The target is methionine--tRNA ligase: MERINYEDFKKVNLKIATIRSAINIDKSKNLIKLQIDLGTEERQILAGIKQYYKPEDLVGKQIVVVTNLKPATLMGEKSDGMLLAADIDGEPILLNLDKPVPPGTEVK

The starting antibody Fv, with its heavy chain (HC) and light chain (LC) each numbered sequentially, is: VH: QVQLVQSGAEVKKPGASVKVSCKAFGYDFYLDTMHWVRQAPGQGLEWVGWIRTYNGITNYAQKFQGRVTMTRDTSISTAYMELSRLRSDDTAVYYCARQNITTYGLDIWGQGTMVTVSS VL: DIQMTQSPSSVSASVGDRVTIACRASESIFQLLNWYQQRPGKAPQLLIYAASKLQSGVPSRFSGSGSGTDFTLTINSLQPEDFATYYCQQSKNYIWTFGGGTKLEIK

Computed backbone of the complex, before any changes:
């Protein structure tokens, strides 16, 4: 297993966001479109969790987001970040906080 | 129990300033966003702005830019709104209200502070 | 700023009636709309958040619907205590705005 320096890890910017809106992407089997609050800005991200989560159950959840990825376009929609989830054989399990925190709180 | 308690009514002359306080009880004040909303007699609700209690960042409605300052003192769980260069049309009840961290609704409101501006 | 337009400005109805109040945003706000009830002489109270989700303790006769720009608040079986003014409010961005209000009078 290749080891990384702490300086390499610090390049990844992780923050807590609150999901403000969640909408299925009709043309996609896997993607949900999320509007998220990062405390000082709002963003749209796409997440491959449609098979496992209903949009109505996502609103208000707090998630861990990688905020400094280059934006991508998937199925004609912009994604400006990536949520983190545990992966069990391709099933994403969202990470939860044990208590609410302000949007934009750093994860380190 | 969770509640917000505001300072008492104020009577001011045009050109003066007023500072209204809002003390929080029964929850973690540090984690919230506090809003200020006013209501002139017989009129609807008008959003003034908010302050994030944990970092002091503010956003104000455009019509209040330059006249309103929102601050907080986390050591006593108290938010403040100061409005300067008062005019007669600033006469209103001023409410503080807590933004719920997950629902983003204003789920707890203060009792309101009447500010009367008259010459 | 996102403009919020409520209609009607007032409505009279009888106990037991179904009442619907409309709210329109000047641009899409997704489902990021709240509804408040304000009884005379009292502070407002949150009824509905995220367009359709009931705040804890709010009776099930209240419901909300809509997304994008068009939203409704419905009271299915009007009670005497529902005499109040109702406000919609958008929370889509960091600058919040309220609708003009709808006064509900019990005849």
């Amino acid at each position: 297993m290749e080891r990384i320096n702490y300086e390499d890890f610090k390049k990844v910017n992780l923050k807590i966001a609150t999901i403000r809106s969640a909408i299925n992407i009709d043309k996609s089997k896997n993607l949900i479109k999320l509007q998220i609050d990062l405390g000082t800005e709002e963003r749209q991200i796409l997440a491959g969790i449609k098979q496992y989560y209903k949009p109505e159950d996502l609103v208000g959840k707090q998630i861990v987001v990688v905020t400094n990825l280059k934006p991508a376009t998937l199925m004609g929609e912009k994604s400006d970040g990536m949520l983190l989830a545990a992966d069990i054989d391709g099933e994403p399990i969202l990470l939860n906080l044990d208590k609410p925190v302000p949007p934009g709180t750093e994860v380190k | 129990q969770v509640q917000l308690v505001q300072s008492g009514a104020e009577v001011k002359k045009p050109g003066a300033s007023v500072k209204v306080s809002c003390k929080a009880f029964g929850y973690d004040f540090y984690l919230d966003t506090m809003h200020w909303v006013r209501q002139a007699p017989g009129q609807g609700l008008e959003w003034v702005g908010w302050i994030r209690t944990y970092n002091g960042i503010t956003n104000y409605a455009q019509k209040f830019q330059g006249r309103v300052t929102m601050t907080r003192d986390t050591s006593i769980s108290t938010a403040y709104m100061e409005l300067s260069r008062l005019r007669s049309d600033d006469t209103a009840v001023y409410y503080c209200a807590r933004q719920n961290i997950t629902t983003y609704g204003l789920d707890i409101w203060g009792q309101g502070t009447m500010v009367t501006v008259s010459s | 700023d996102i403009q919020m337009t409520q209609s009607p400005s007032s409505v009279s109805a009888s106990v037991g009636d179904r009442v619907t109040i409309a709210c329109r945003a000047s641009e899409s706000i997704f489902q990021l709309l709240n509804w408040y009830q304000q009884r005379p002489g009292k502070a407002p109270q949150l009824l509905i958040y995220a367009a359709s989700k009931l705040q804890s303790g709010v009776p099930s006769r209240f419901s909300g619907s809509g997304s994008g720009t068009d939203f409704t608040l419905t009271i299915n079986s009007l009670q005497p205590e529902d005499f109040a003014t109702y406000y919609c409010q958008q929370s889509k961005n960091y600058i919040w705005t309220f609708g003009g209000g709808t006064k509900l009078e019990i005849k």

Every structure and binding outcome here is a computer prediction, not a measurement.

Problem: HC Ile101 rests against target Pro100 and Val101, and LC Phe30 against target Ser21 and Gln35. What does HC Ile101→Tyr + LC Phe30→Asn do?

Solution: The modelled interaction gets weaker, so the starting design remains the baseline. Tyr101 shifts to target Val101, Pro102 and Pro103, while Asn30 only grazes target Ser21. Lost packing at either site could be responsible.

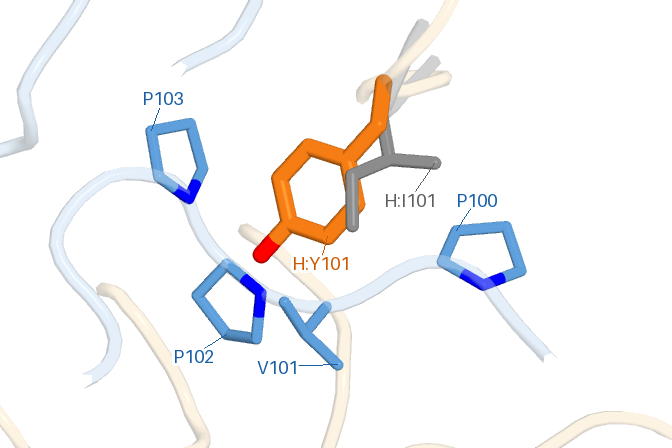
HC Ile101→Tyr beside target Pro100 to Pro103, with the old side chain gray, the new one orange and target residues blue. Throughout, dashed lines are the polar contacts of just the one model drawn; the text goes by what most predictions agree on, which may be fewer bonds.

Problem: HC Tyr54 lies against target Pro102, and HC Thr102 just brushes target Thr18 and Gly60. How does HC Tyr54→Trp + HC Thr102→Leu fare?

Solution: The modelled interaction gets stronger, and this mutant becomes the baseline. Trp54 keeps the proline contact, while Leu102 reaches target Gln62 and Pro100. Extra nonpolar surface probably helps, though the edits are not separated here.

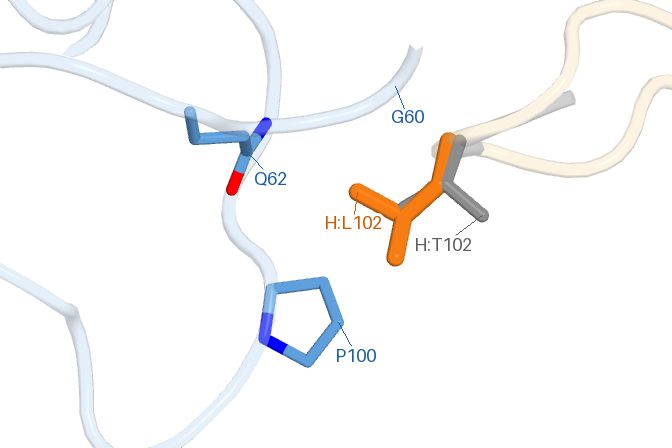
HC Thr102→Leu with target Gly60, Gln62 and Pro100.

Problem: HC Arg52 leans on target Gly39 and hydrogen-bonds to its backbone, while LC Phe30 meets target Gln35. What about HC Arg52→Lys + LC Phe30→Arg?

Solution: This pair makes the modelled interaction much weaker. Lys52 keeps the hydrogen bond but loses the packing. Arg30 forms a salt bridge with target Glu42 and bonds to target Ser21, which loses its bond to LC Gln31. Either edit might carry the cost.

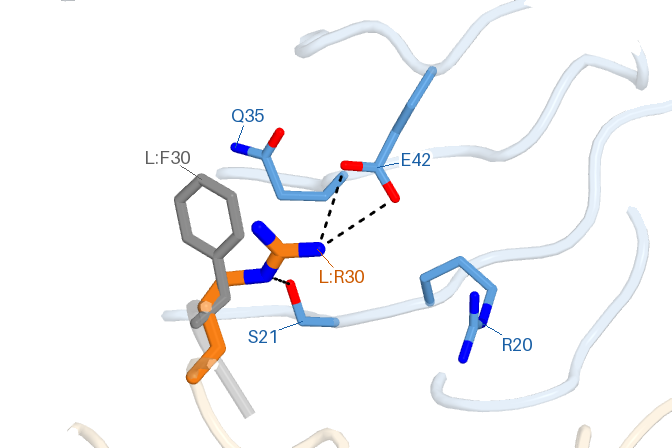
LC Phe30→Arg with target Arg20, Ser21, Gln35 and Glu42.

Problem: LC Tyr94, in CDR-L3, hydrogen-bonds to target Asp37 and the backbone of Gly39 and Glu41, lying along that loop. What follows from LC Tyr94→Arg?

Solution: The modelled interaction weakens. Arg94 still bonds to the loop backbone and touches target Thr40, but gives up Asp37 and Glu41. A flexible chain seems to cover this surface less well than a flat ring.

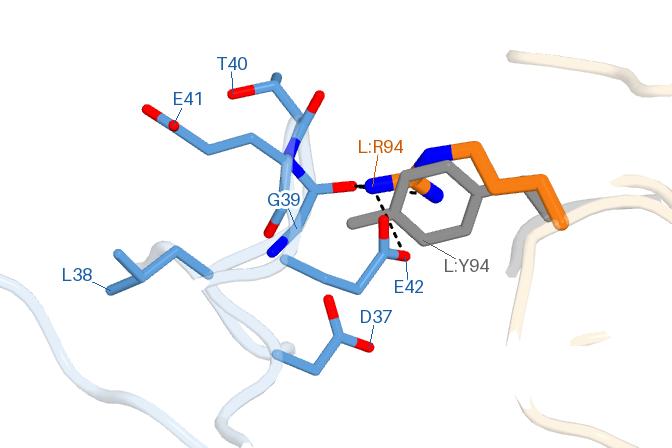
LC Tyr94→Arg beside target Asp37 to Glu42.

Problem: HC Tyr104, in CDR-H3, sits on target strand residues Thr18, Arg20 and Asp37, hydrogen-bonding to the last. What does HC Tyr104→Asp do?

Solution: The modelled interaction gets far weaker, and the mutant cannot be placed reliably. Its contacts are unknown, but removing the ring and bringing a negative charge near target Asp37 are both plausible penalties.

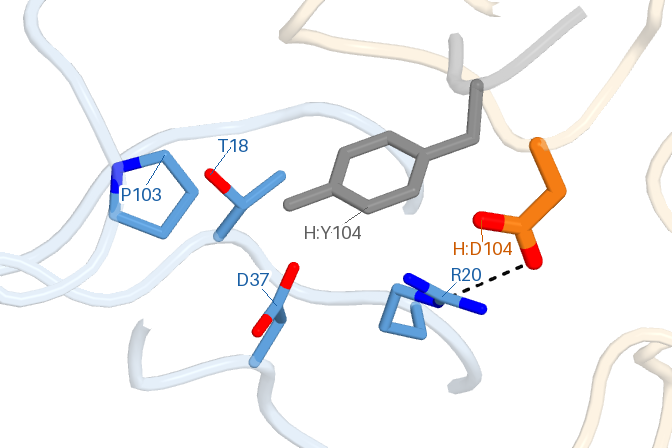
HC Tyr104→Asp with target Thr18, Arg20 and Asp37.

Problem: HC Asp32, in CDR-H1, makes no consistent contact with the target. What happens with HC Asp32→His?

Solution: The modelled interaction strengthens, and His32 joins the baseline. It has no steady contact either, although HC Leu102 now meets target Gly60 and LC Tyr94 meets target Glu42. The effect may be indirect, as the contacts offer no clear cause.

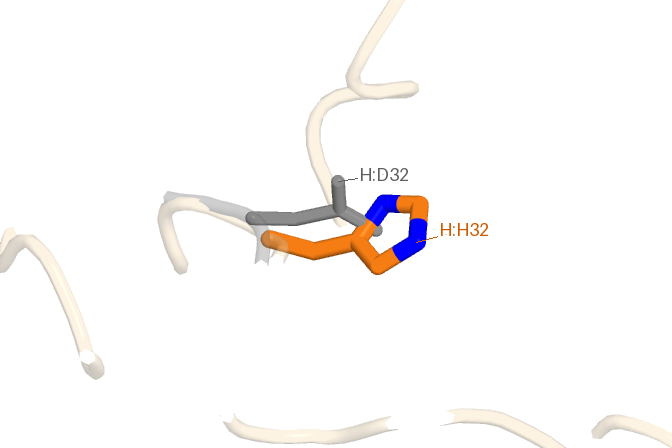
HC Asp32→His, with no target residue close enough to draw.

Problem: HC Trp54, in CDR-H2, now spans target Pro102 and Pro103. How does the reversal HC Trp54→Tyr fare?

Solution: A weaker modelled interaction results, so Trp54 stays. Tyrosine reaches only target Pro102, suggesting that the broader ring has some value in this baseline.

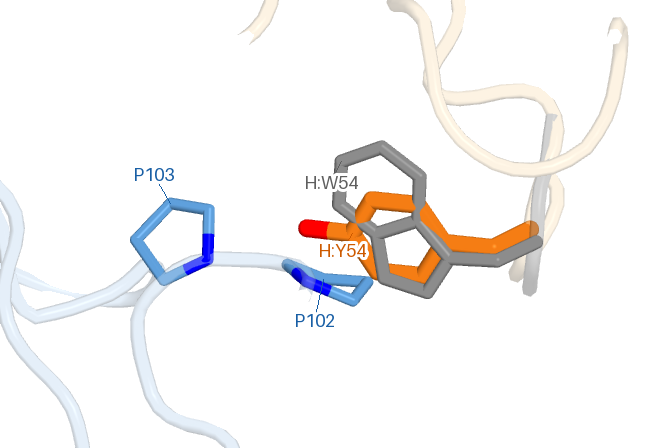
HC Trp54→Tyr with target Pro102 and Pro103.

Problem: LC Phe30, in CDR-L1, rests on target Gln35. What does LC Phe30→Arg do alone?

Solution: The modelled interaction becomes much weaker. Arg30 again bonds to target Ser21 and pairs with Glu42, but LC Gln31 and LC Asn93 lose their hydrogen bonds to those same residues. The arginine appears to compete with its neighbors.

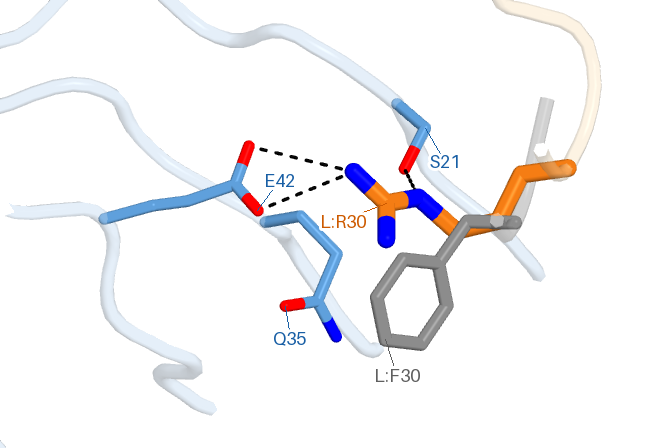
LC Phe30→Arg with target Ser21, Gln35 and Glu42.

Problem: LC Lys53, in CDR-L2, touches the target's helical Glu56 and hydrogen-bonds to its backbone. What comes of LC Lys53→Phe?

Solution: The modelled interaction gets stronger, and Phe53 enters the baseline. The hydrogen bond goes, but the ring lies against target Glu56 and Val59. Lysine showed no salt bridge here, so nonpolar contact with the valine is probably a good trade.

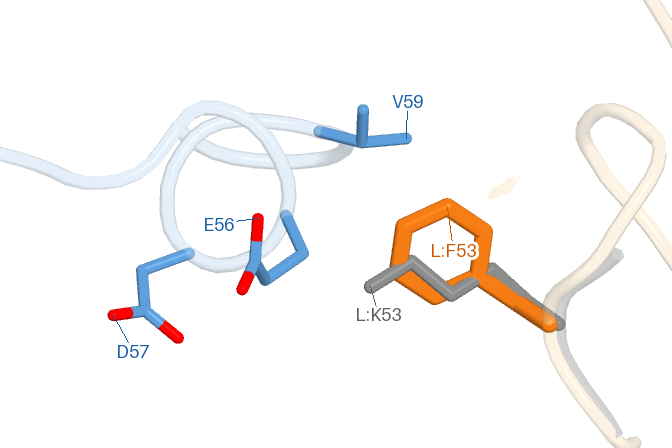
LC Lys53→Phe with target Glu56, Asp57 and Val59.

Problem: HC Leu102 nestles among target Gly60, Gln62 and Pro100, and LC Phe53 covers target Glu56 and Val59. What about HC Leu102→Asn + LC Phe53→Trp?

Solution: Together they leave the modelled interaction far weaker. Asn102 bonds to the backbone of target Gly60 but loses Gln62 and Pro100, while Trp53 loses target Val59. Reduced nonpolar contact at either site could explain it.

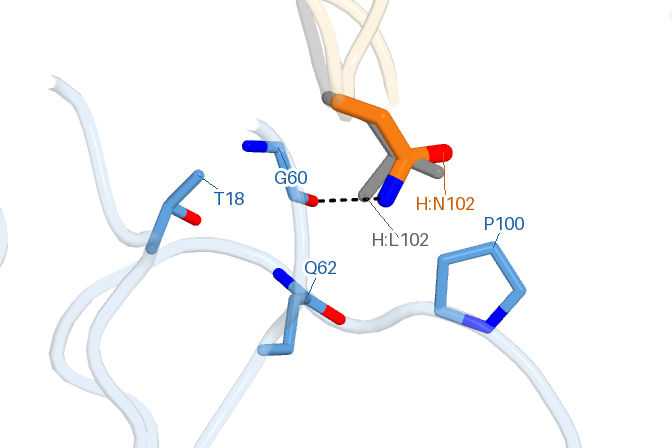
HC Leu102→Asn with target Thr18, Gly60, Gln62 and Pro100.

Problem: HC Trp54 still covers target Pro102 and Pro103. What does HC Trp54→Tyr do now that the baseline carries LC Phe53?

Solution: The modelled interaction is about unchanged, and Trp54 is retained. Tyrosine again loses target Pro103, so that contact seems an inconsistent advantage. The contacts do not explain why the two reversals differ.

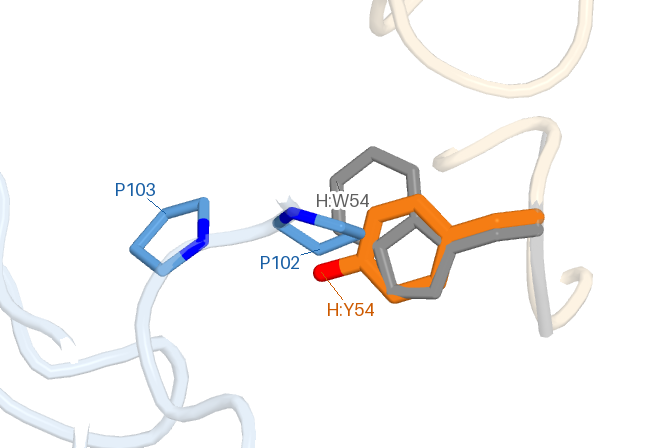
HC Trp54→Tyr beside target Pro102 and Pro103.

Problem: LC Phe53 contacts target Glu56 and Val59. How does LC Phe53→Trp fare by itself?

Solution: The modelled interaction weakens sharply. Trp53 keeps only target Glu56, and LC Gln31 no longer rests against target Ser21. The larger ring probably fits poorly. This edit could also account for the earlier paired result, leaving the cost of HC Leu102→Asn unknown.

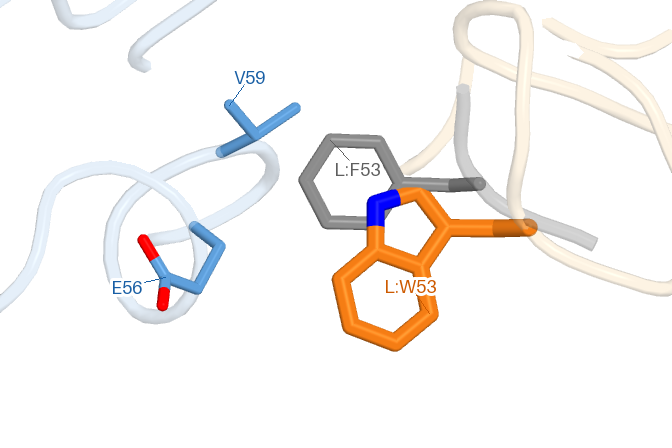
LC Phe53→Trp with target Glu56 and Val59.

Problem: LC Asn93 hydrogen-bonds through its own backbone to target Glu42. What happens with LC Asn93→Tyr?

Solution: This mutant has a weaker modelled interaction. Tyr93 keeps the bond and settles against target Glu42, but LC Tyr94 loses its contact there. The new ring may simply displace its neighbor.

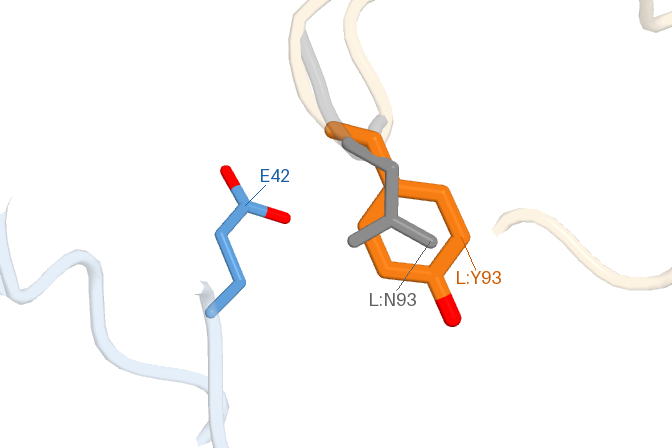
LC Asn93→Tyr with target Glu42.

Problem: HC Leu102 meets target Gly60, Gln62 and Pro100, and HC Tyr104 meets target Thr18, Arg20 and Asp37. What does HC Leu102→Glu + HC Tyr104→Arg do?

Solution: The modelled interaction gets much weaker, with no dependable binding geometry. Burying charges is likely costly, and although Arg104 could pair with target Asp37, it would also lie near target Arg20.

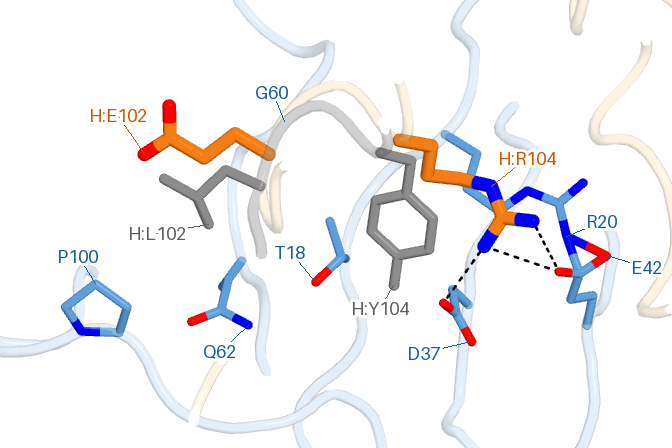
HC Leu102→Glu + HC Tyr104→Arg with target residues including Arg20, Asp37, Gln62 and Pro100.

Problem: HC Arg52 bonds to target Gly39, and LC Tyr94 engages target Asp37 and Gly39 to Glu42. What follows from HC Arg52→Tyr + LC Tyr94→Gln?

Solution: A far weaker modelled interaction results. Tyr52 keeps the backbone bond without the packing, and Gln94 merely skims target Gly39. Losing the broad coverage of Tyr94 is a plausible cause, though neither edit is isolated.

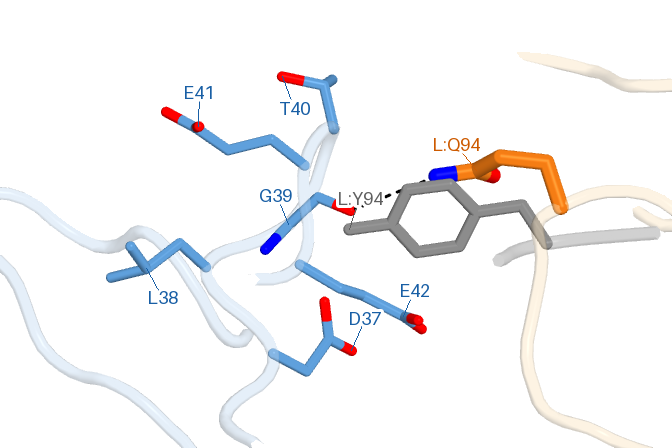
LC Tyr94→Gln beside target Asp37 to Glu42.

Problem: HC Leu102 lies against target Gly60, Gln62 and Pro100, and HC Tyr104 against target Thr18, Arg20 and Asp37. How does HC Leu102→Gln + HC Tyr104→Gln fare?

Solution: The modelled interaction is much weaker, and the binder's placement is uncertain. Glutamine is neutral, so charge is probably not the whole story. At least one of these positions appears to need its shape and nonpolar surface.

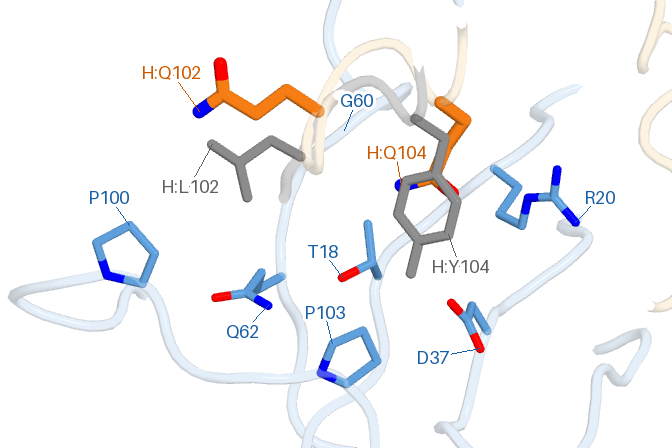
HC Leu102→Gln + HC Tyr104→Gln with target residues including Thr18, Arg20, Asp37 and Gln62.

Problem: HC Thr33 and HC Thr53, in CDR-H1 and CDR-H2, have no lasting target contacts. What about HC Thr33→Val + HC Thr53→Gly?

Solution: The modelled interaction holds about level, and the baseline stays. Neither new residue engages the target steadily, which may be why little changes.

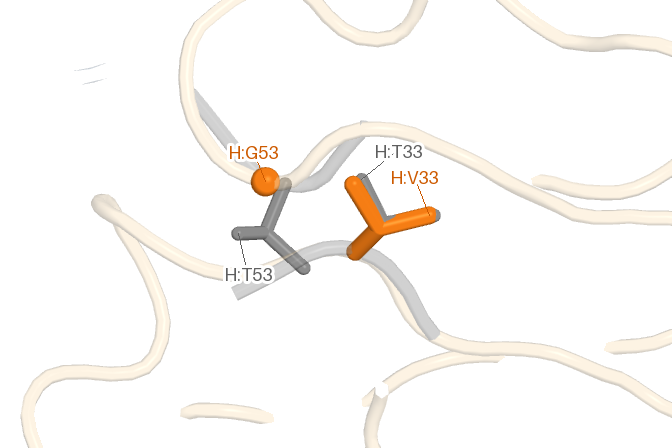
HC Thr33→Val + HC Thr53→Gly, with no target residue near enough to draw.

The best design carries HC Asp32→His + HC Tyr54→Trp + HC Thr102→Leu + LC Lys53→Phe. Its modelled interaction is far stronger than the starting design's, and its interface is predicted with confidence.

Its sequence is: VH: QVQLVQSGAEVKKPGASVKVSCKAFGYDFYLHTMHWVRQAPGQGLEWVGWIRTWNGITNYAQKFQGRVTMTRDTSISTAYMELSRLRSDDTAVYYCARQNILTYGLDIWGQGTMVTVSS VL: DIQMTQSPSSVSASVGDRVTIACRASESIFQLLNWYQQRPGKAPQLLIYAASFLQSGVPSRFSGSGSGTDFTLTINSLQPEDFATYYCQQSKNYIWTFGGGTKLEIK

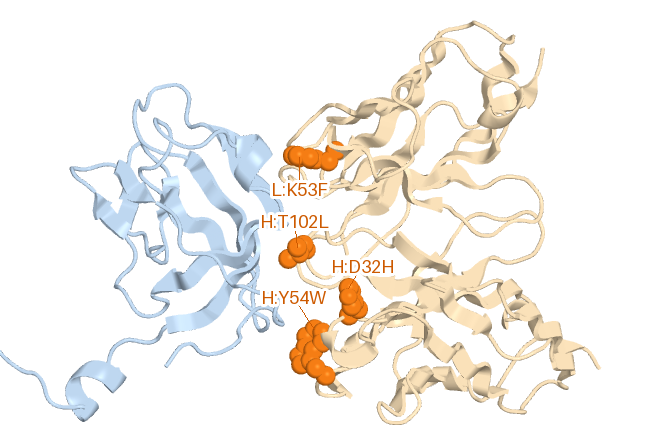
The final complex, with the target pale blue, the binder pale orange and side chains that differ from the start as orange spheres.

The predictions favor tyrosines at HC 104 and LC 94, each combining broad ring contact with a hydrogen bond to target Asp37. Around the target's proline-rich loop, Pro100 to Pro103, they favor nonpolar side chains: HC Ile101, HC Leu102 and an aromatic at HC 54, where tryptophan's edge over tyrosine is inconsistent. Phenylalanine is preferred at LC 30, against target Gln35, and at LC 53, against target Glu56 and Val59. HC His32 helps without steady contact, and HC Arg52 holds target Gly39, though it is never edited alone.

The predictions disfavor swapping those tyrosines for charged or small polar residues, enlarging LC 53 to tryptophan, and placing arginine at LC 30 or tyrosine at LC 93, where new contacts seem to come at a neighbor's expense.